The target is a STAS domain-containing protein from Candidatus Muproteobacteria.

Target sequence: MDSVRAKRRAGETKLVLDSVLDVSRAQALYRTLDQALGQSAPIVMDGSRVERVDTAAVQMLAAFGRAAHERGLKLKWQAPSAALRQAVDLLGLGAMCGFEA

Starting nanobody, numbered sequentially along the chain: DVQLVESGGGLVQPGGSLRLSCAASGDISSILFMGWYRQAPGKQRELVATIFKNGVILYADSVKGRFTISRDNAKNTVYLQMNSLRPEDTAVYYCNALVLLPSGKPGNYWGQGTLVTVSS

All structures and binding outcomes here were predicted by a model, and none was measured in an assay.

Round 1 put valine in place of the binder's Leu32, which rested on the target's Gln27, and leucine in place of Pro106, which lay against the target's Val23 and Ser24. Predicted binding suffered. Leu106 reached the target's Ala26 and Gln27, but Val32 found no steady partner, and the binder's Asn54 lost its hydrogen bonds to the target's Tyr30 and Asp34. Either mutation could have been responsible.

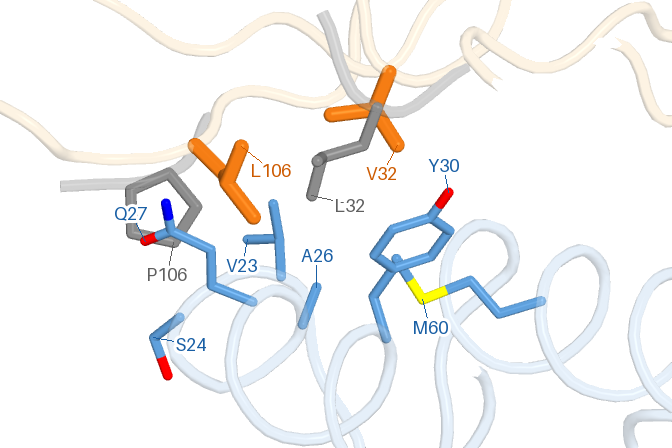
Leucine in place of Pro106 and valine in place of Leu32 near the target's Val23, Ser24, Ala26 and Gln27, with old side chains gray, new ones orange and target residues blue. Dashes in these pictures mark polar contacts in a single prediction; the text goes by what most predictions agree on, which may be fewer bonds.

Round 2 returned to the starting design with alanine in place of Leu58, which covered the target's Ala62, Ala63 and Arg66, and methionine in place of Leu98, which touched its Ala26 and Ala56. Introducing the pair sharply lowered predicted binding. The model could not place the binder reliably. Alanine may have left a hydrophobic patch uncovered, though methionine could share the blame.

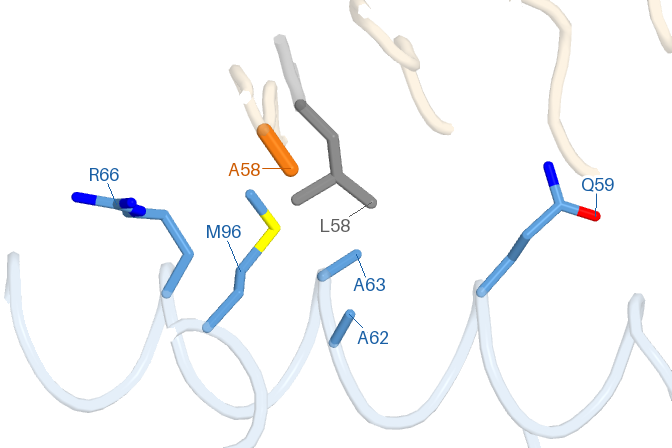
Alanine in place of Leu58, with the target's Ala62, Ala63 and Arg66.

Round 3 tried serine in place of Leu32, the neighbor of the target's Gln27, and methionine in place of Tyr59, which only grazed the target's Arg66 and Met96. Computed affinity was lower than for the best design so far. Ser32 hydrogen-bonded to Gln27 and Met59 stayed peripheral, while the binder's Asn54 again lost its hydrogen bonds. The new polar contact apparently could not make up for that.

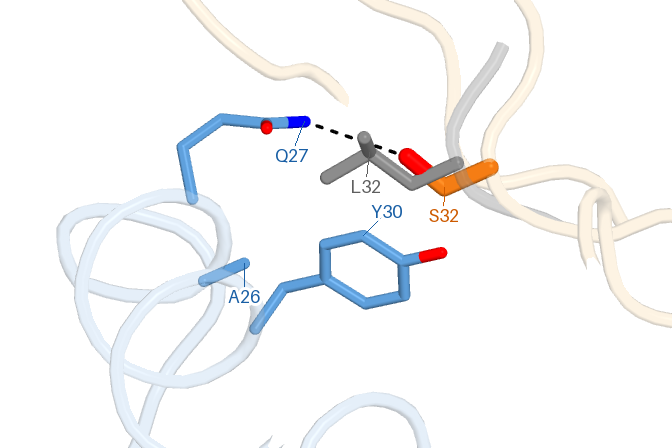
Serine in place of Leu32, with the target's Ala26, Gln27 and Tyr30.

Round 4 put lysine in place of Phe33, a CDR1 residue lying against the target's Ala56 and Gln59. Modelled binding suffered badly, and no dependable complex emerged. A flexible, charged chain was probably a poor substitute for a broad ring on this uncharged surface.

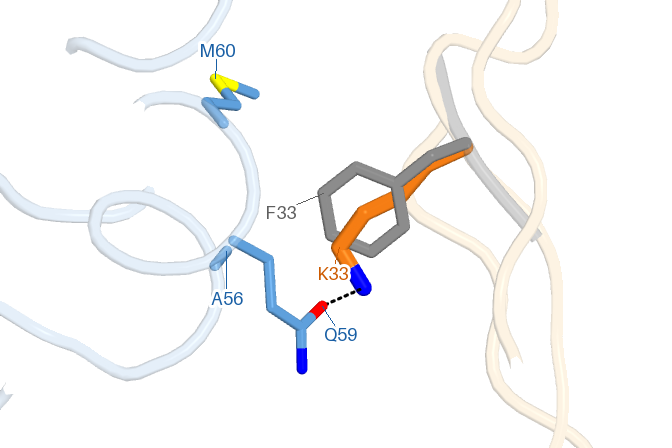
Lysine in place of Phe33, with the target's Ala56, Gln59 and Met60.

Round 5 used isoleucine in place of Asn54, which hydrogen-bonded to the target's Tyr30 and Asp34, and serine in place of Leu100, which touched its Gln27. These mutations left predicted binding about the same and were not kept. Ile54 still leaned on Tyr30 without the hydrogen bonds, while Ser100 formed one to Gln27. Gains and losses may have cancelled.

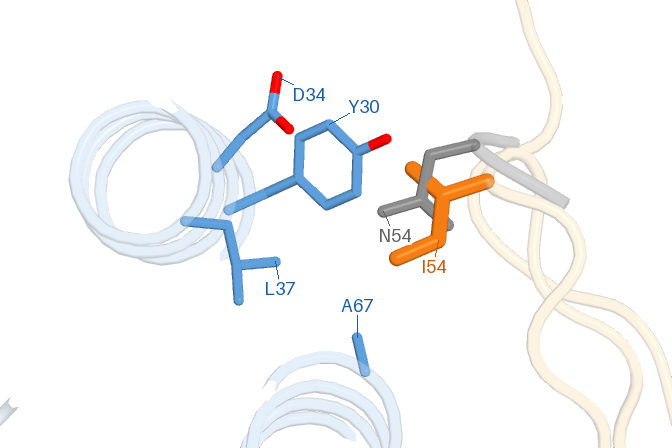
Isoleucine in place of Asn54, with the target's Tyr30, Asp34 and Leu37.

Round 6 tested asparagine in place of Leu32, beside the target's Gln27. The variant's expected affinity fell below that of the best design so far. Asn32 touched the target's Tyr30 instead, and the binder lost Asn54's hydrogen bonds and Leu58's contact with the target's Ala63. A small polar residue here seemed to unsettle the neighboring CDR2 loop.

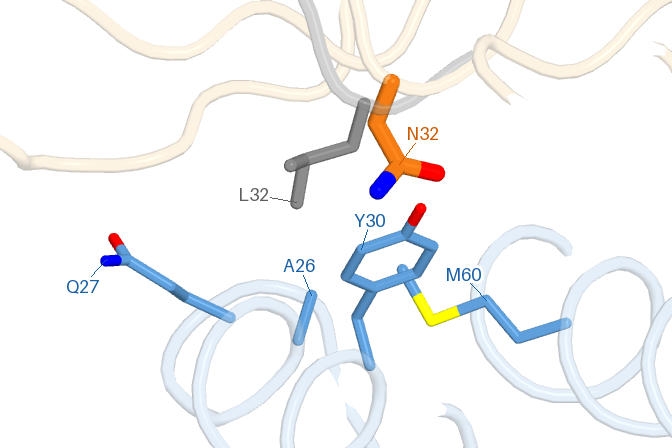
Asparagine in place of Leu32, with the target's Gln27 and Tyr30.

Round 7 put threonine in place of Pro106, the CDR3 residue against the target's Val23 and Ser24. Predicted binding was essentially unaffected, and the starting design stayed. Thr106 held on to Val23 but not Ser24, suggesting that neither the Ser24 contact nor proline's rigidity mattered much.

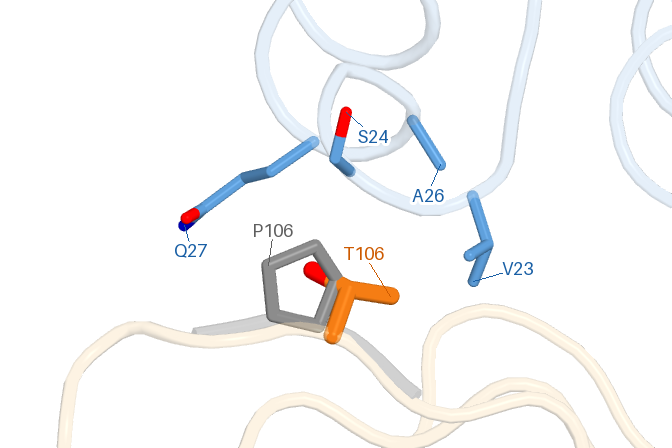
Threonine in place of Pro106, with the target's Val23 and Ser24.

Round 8 combined valine in place of Phe33, over the target's Ala56 and Gln59, with histidine in place of Leu58, over its Ala62, Ala63 and Arg66. Together they greatly lowered computed binding, leaving the binder's position uncertain. One hydrophobic side chain had shrunk and another had turned polar, and either could have done the damage.

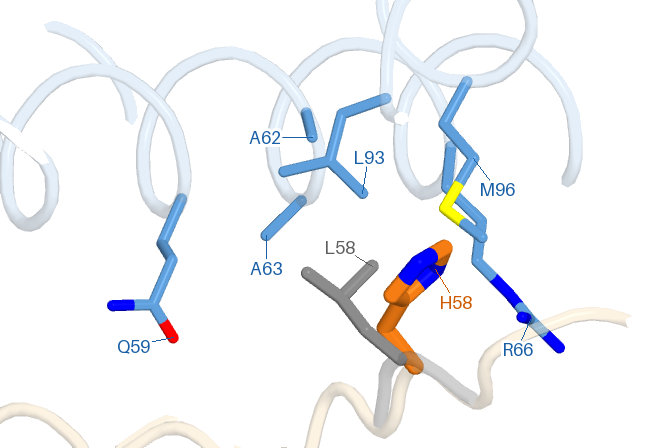
Histidine in place of Leu58, laid onto the earlier design's pose, with the target's Ala62, Ala63 and Arg66.

Round 9 put leucine in place of Asn108, a CDR3 residue hydrogen-bonded to the target's Thr55. Predicted affinity was higher, and this became the best design so far. Leu108 nestled against Thr55 and Ala56, and the binder's Trp110, Leu47 and Phe52 gained contacts with the target's Thr55, Gln59 and Phe64, respectively. Covering the methyl groups of threonine and alanine was probably worth more than the hydrogen bond.

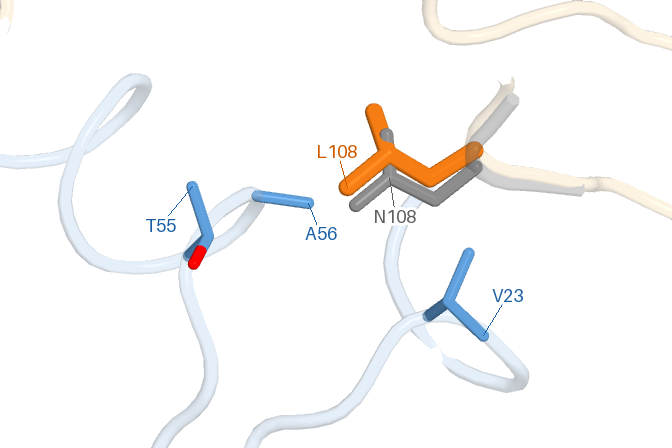
Leucine in place of Asn108, with the target's Thr55 and Ala56.

Round 10 built on the Leu108 design with tyrosine in place of Leu32, which now touched the target's Gln27 and Tyr30. Modelled binding suffered severely. Tyr32 kept both neighbors and added a hydrogen bond to Gln27, while the binder's Phe52 slipped off the target's Phe64. Those contacts do not readily explain so large a drop.

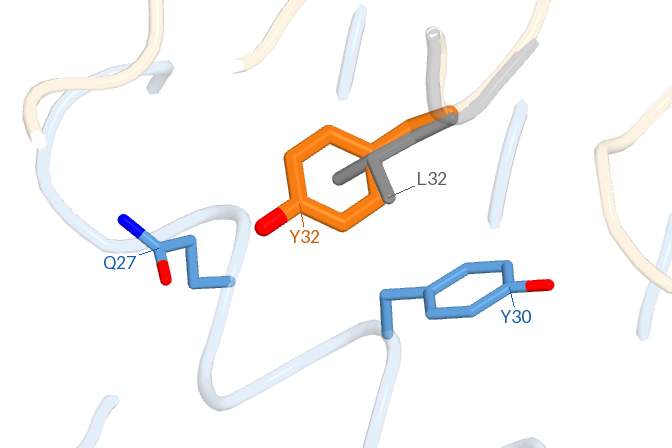
Tyrosine in place of Leu32, with the target's Gln27 and Tyr30.

Round 11 tried serine in place of Phe33, which in this design lay against the target's Ala56, Gln59 and Met60. Introducing it cut predicted binding steeply, and the model settled on no convincing arrangement. Taken with the lysine and valine variants, this suggested that the position needed a large hydrophobic surface.

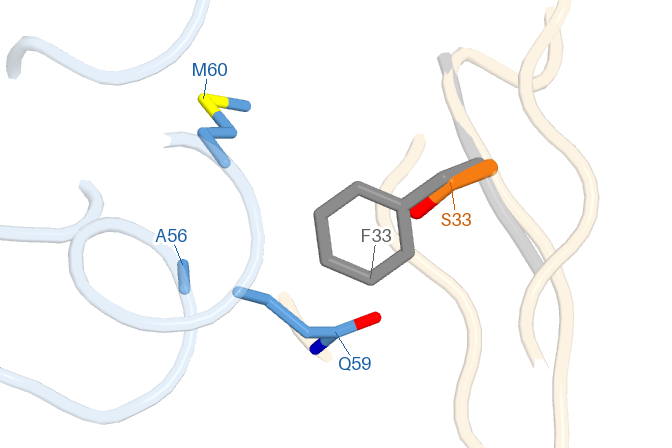
Serine in place of Phe33, with the target's Ala56, Gln59 and Met60.

Round 12 paired tyrosine in place of Leu32, by the target's Gln27 and Tyr30, with isoleucine in place of Val56, by its Ala63 and Ala67. Computed affinity was lower than for the best design so far. Both new residues kept the old partners, but the binder's Phe52 left the target's Tyr30 and Phe64 for Gln59. Isoleucine may have softened the cost of Tyr32, though it reached nothing new.

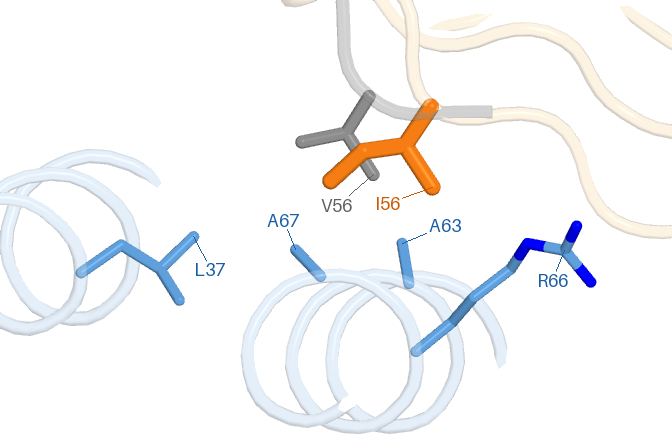
Isoleucine in place of Val56, with the target's Ala63 and Ala67.

Round 13 put threonine in place of Asn54, which both touched and hydrogen-bonded to the target's Tyr30 and Asp34. Predicted binding suffered heavily, with no trustworthy placement of the binder. Lost hydrogen bonds cannot be the whole explanation, since isoleucine had been tolerated here, albeit alongside Ser100 and before Leu108 arrived.

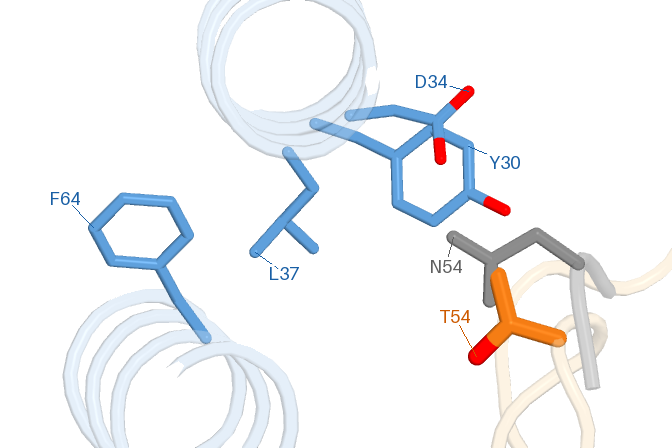
Threonine in place of Asn54, with the target's Tyr30 and Asp34.

Round 14 tested tyrosine in place of Phe52, a CDR2 residue among the target's Tyr30, Met60, Ala63 and Phe64. The added hydroxyl lowered expected binding by a wide margin. Tyr52 hydrogen-bonded to the backbone of the target's Gln59 but lost Tyr30 and Phe64, and the salt bridge from the binder's Asp61 to the target's Arg66 broke. The hydroxyl probably forced the ring out of its hydrophobic pocket.

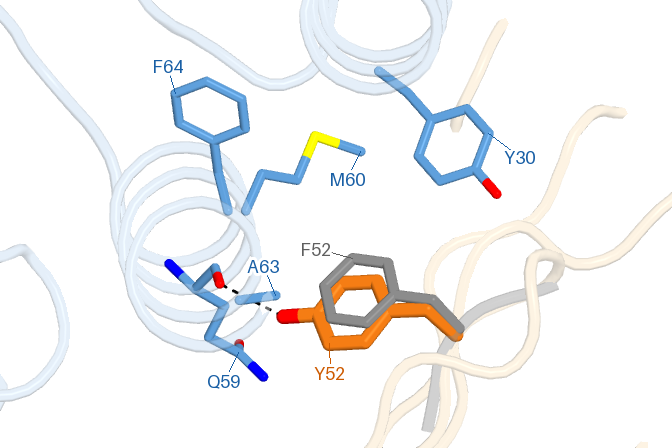
Tyrosine in place of Phe52, with the target's Tyr30, Gln59, Met60, Ala63 and Phe64.

Round 15 put tyrosine in place of Leu108, against the target's Thr55 and Ala56. Predicted affinity was similar to that of the best design so far, so leucine stayed. Tyr108 kept both contacts, reached the target's Val23 and hydrogen-bonded to its Gln59, while the binder's Trp110 lost Thr55. Either side chain seemed able to cover this patch.

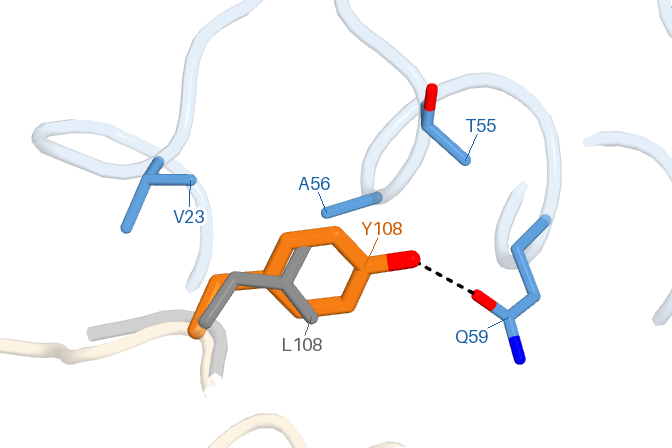
Tyrosine in place of Leu108, with the target's Val23, Thr55, Ala56 and Gln59.

Round 16 combined tyrosine in place of Leu32, next to the target's Gln27 and Tyr30, with methionine in place of Pro106, next to its Val23 and Ser24. Modelled binding improved, and both mutations joined Leu108 in the best design so far. Tyr32 kept its neighbors and hydrogen-bonded to Gln27, while Met106 stretched from Val23 to Gln27. Since Tyr32 alone had fared badly, methionine probably made the difference, either itself or by helping tyrosine fit around Gln27. It was not tested alone.

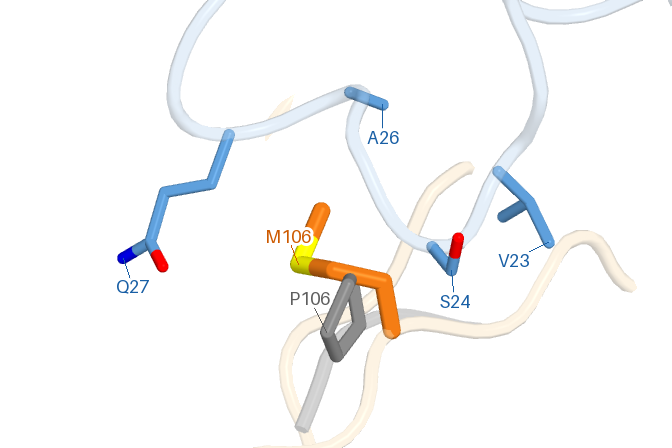
Methionine in place of Pro106, with the target's Val23, Ser24 and Gln27.

Round 17 put arginine in place of Gly35 and asparagine in place of Gly107, which merely brushed the target's Gln59 and Val23, respectively. Introducing them lowered predicted binding drastically, and the model produced no credible complex. Glycine can matter for the room it leaves or the backbone turn it allows, and either might have been lost here.

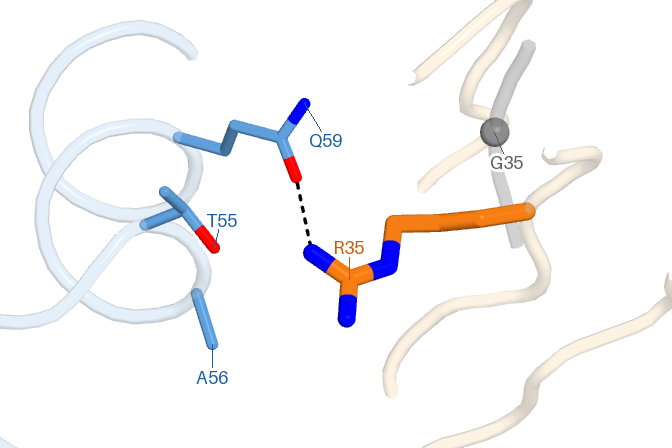
Arginine in place of Gly35, with the target's Thr55, Ala56 and Gln59.

Round 18 restored leucine in place of Tyr32, which engaged the target's Gln27 and Tyr30, and put tyrosine in place of Phe52, among its Tyr30, Met60, Ala63 and Phe64. Computed affinity was far below that of the best design so far. Leu32 shifted to Tyr30 and Met60, Tyr52 again traded Tyr30 and Phe64 for the Gln59 backbone, and the binder's Tyr37 lost its hydrogen bond to Gln59. Given round 14, Tyr52 was the likelier cause.

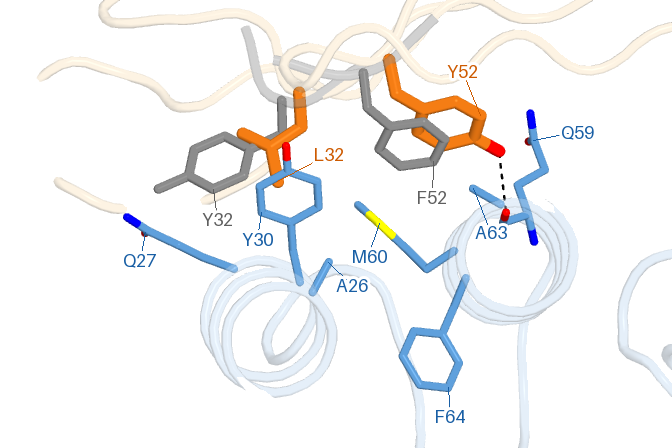
Tyrosine in place of Phe52 and leucine in place of Tyr32, with the target's Gln27, Tyr30, Gln59, Met60, Ala63 and Phe64.

Round 19 tried leucine in place of Phe52, in that pocket formed by the target's Tyr30, Met60, Ala63 and Phe64. Predicted binding improved, and the mutation was kept. Leu52 gave up Met60 but held the others. The binder's Lys53 came to rest on Tyr30 and its Gln44 hydrogen-bonded to the backbone of the target's Leu90, although the Asp61 salt bridge was lost. A smaller hydrophobic side chain may have let the surfaces settle together more comfortably.

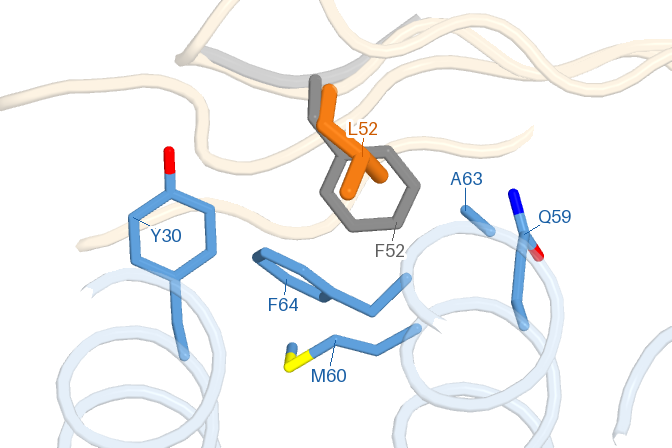
Leucine in place of Phe52, with the target's Tyr30, Met60, Ala63 and Phe64.

That design, carrying Tyr32, Leu52, Met106 and Leu108, was the best overall. It was predicted to bind far better than the starting nanobody, with a confidently modelled interface.

Final sequence: DVQLVESGGGLVQPGGSLRLSCAASGDISSIYFMGWYRQAPGKQRELVATILKNGVILYADSVKGRFTISRDNAKNTVYLQMNSLRPEDTAVYYCNALVLLPSGKMGLYWGQGTLVTVSS

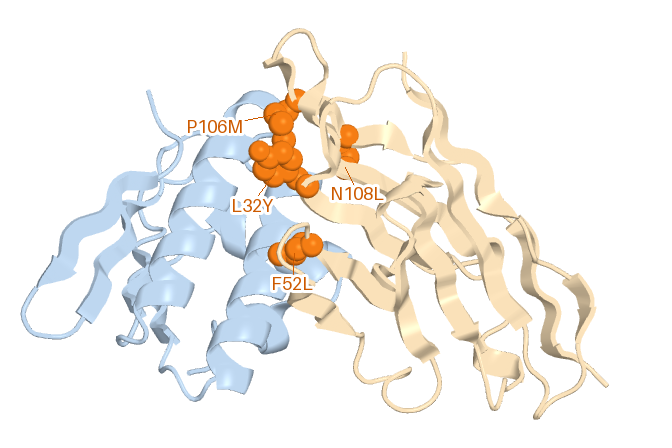
The final complex, with the target pale blue, the binder pale orange and the side chains that differ from the start as orange spheres.

For this largely helical site, the predictions favor hydrophobic cover around a polar anchor at the target's Gln59, which hydrogen-bonds to the binder's Tyr37, Thr50 and Asn96. They favor phenylalanine at binder position 33 over the target's Ala56 and Gln59, leucine at 52 against its Tyr30, Ala63 and Phe64, and leucine or tyrosine at 108 over its Thr55 and Ala56. Leucine at 58 and asparagine at 54 look worth keeping, on less direct or more mixed evidence. Near the target's Gln27, tyrosine at 32 was favored only alongside methionine at 106.

The predictions argue against small or charged residues at binder position 33, small polar ones at 32, tyrosine at 52, threonine at 54, and enlarging the glycines at 35 and 107 together. Above all, they favor preserving hydrophobic packing over gaining a hydrogen bond at its expense.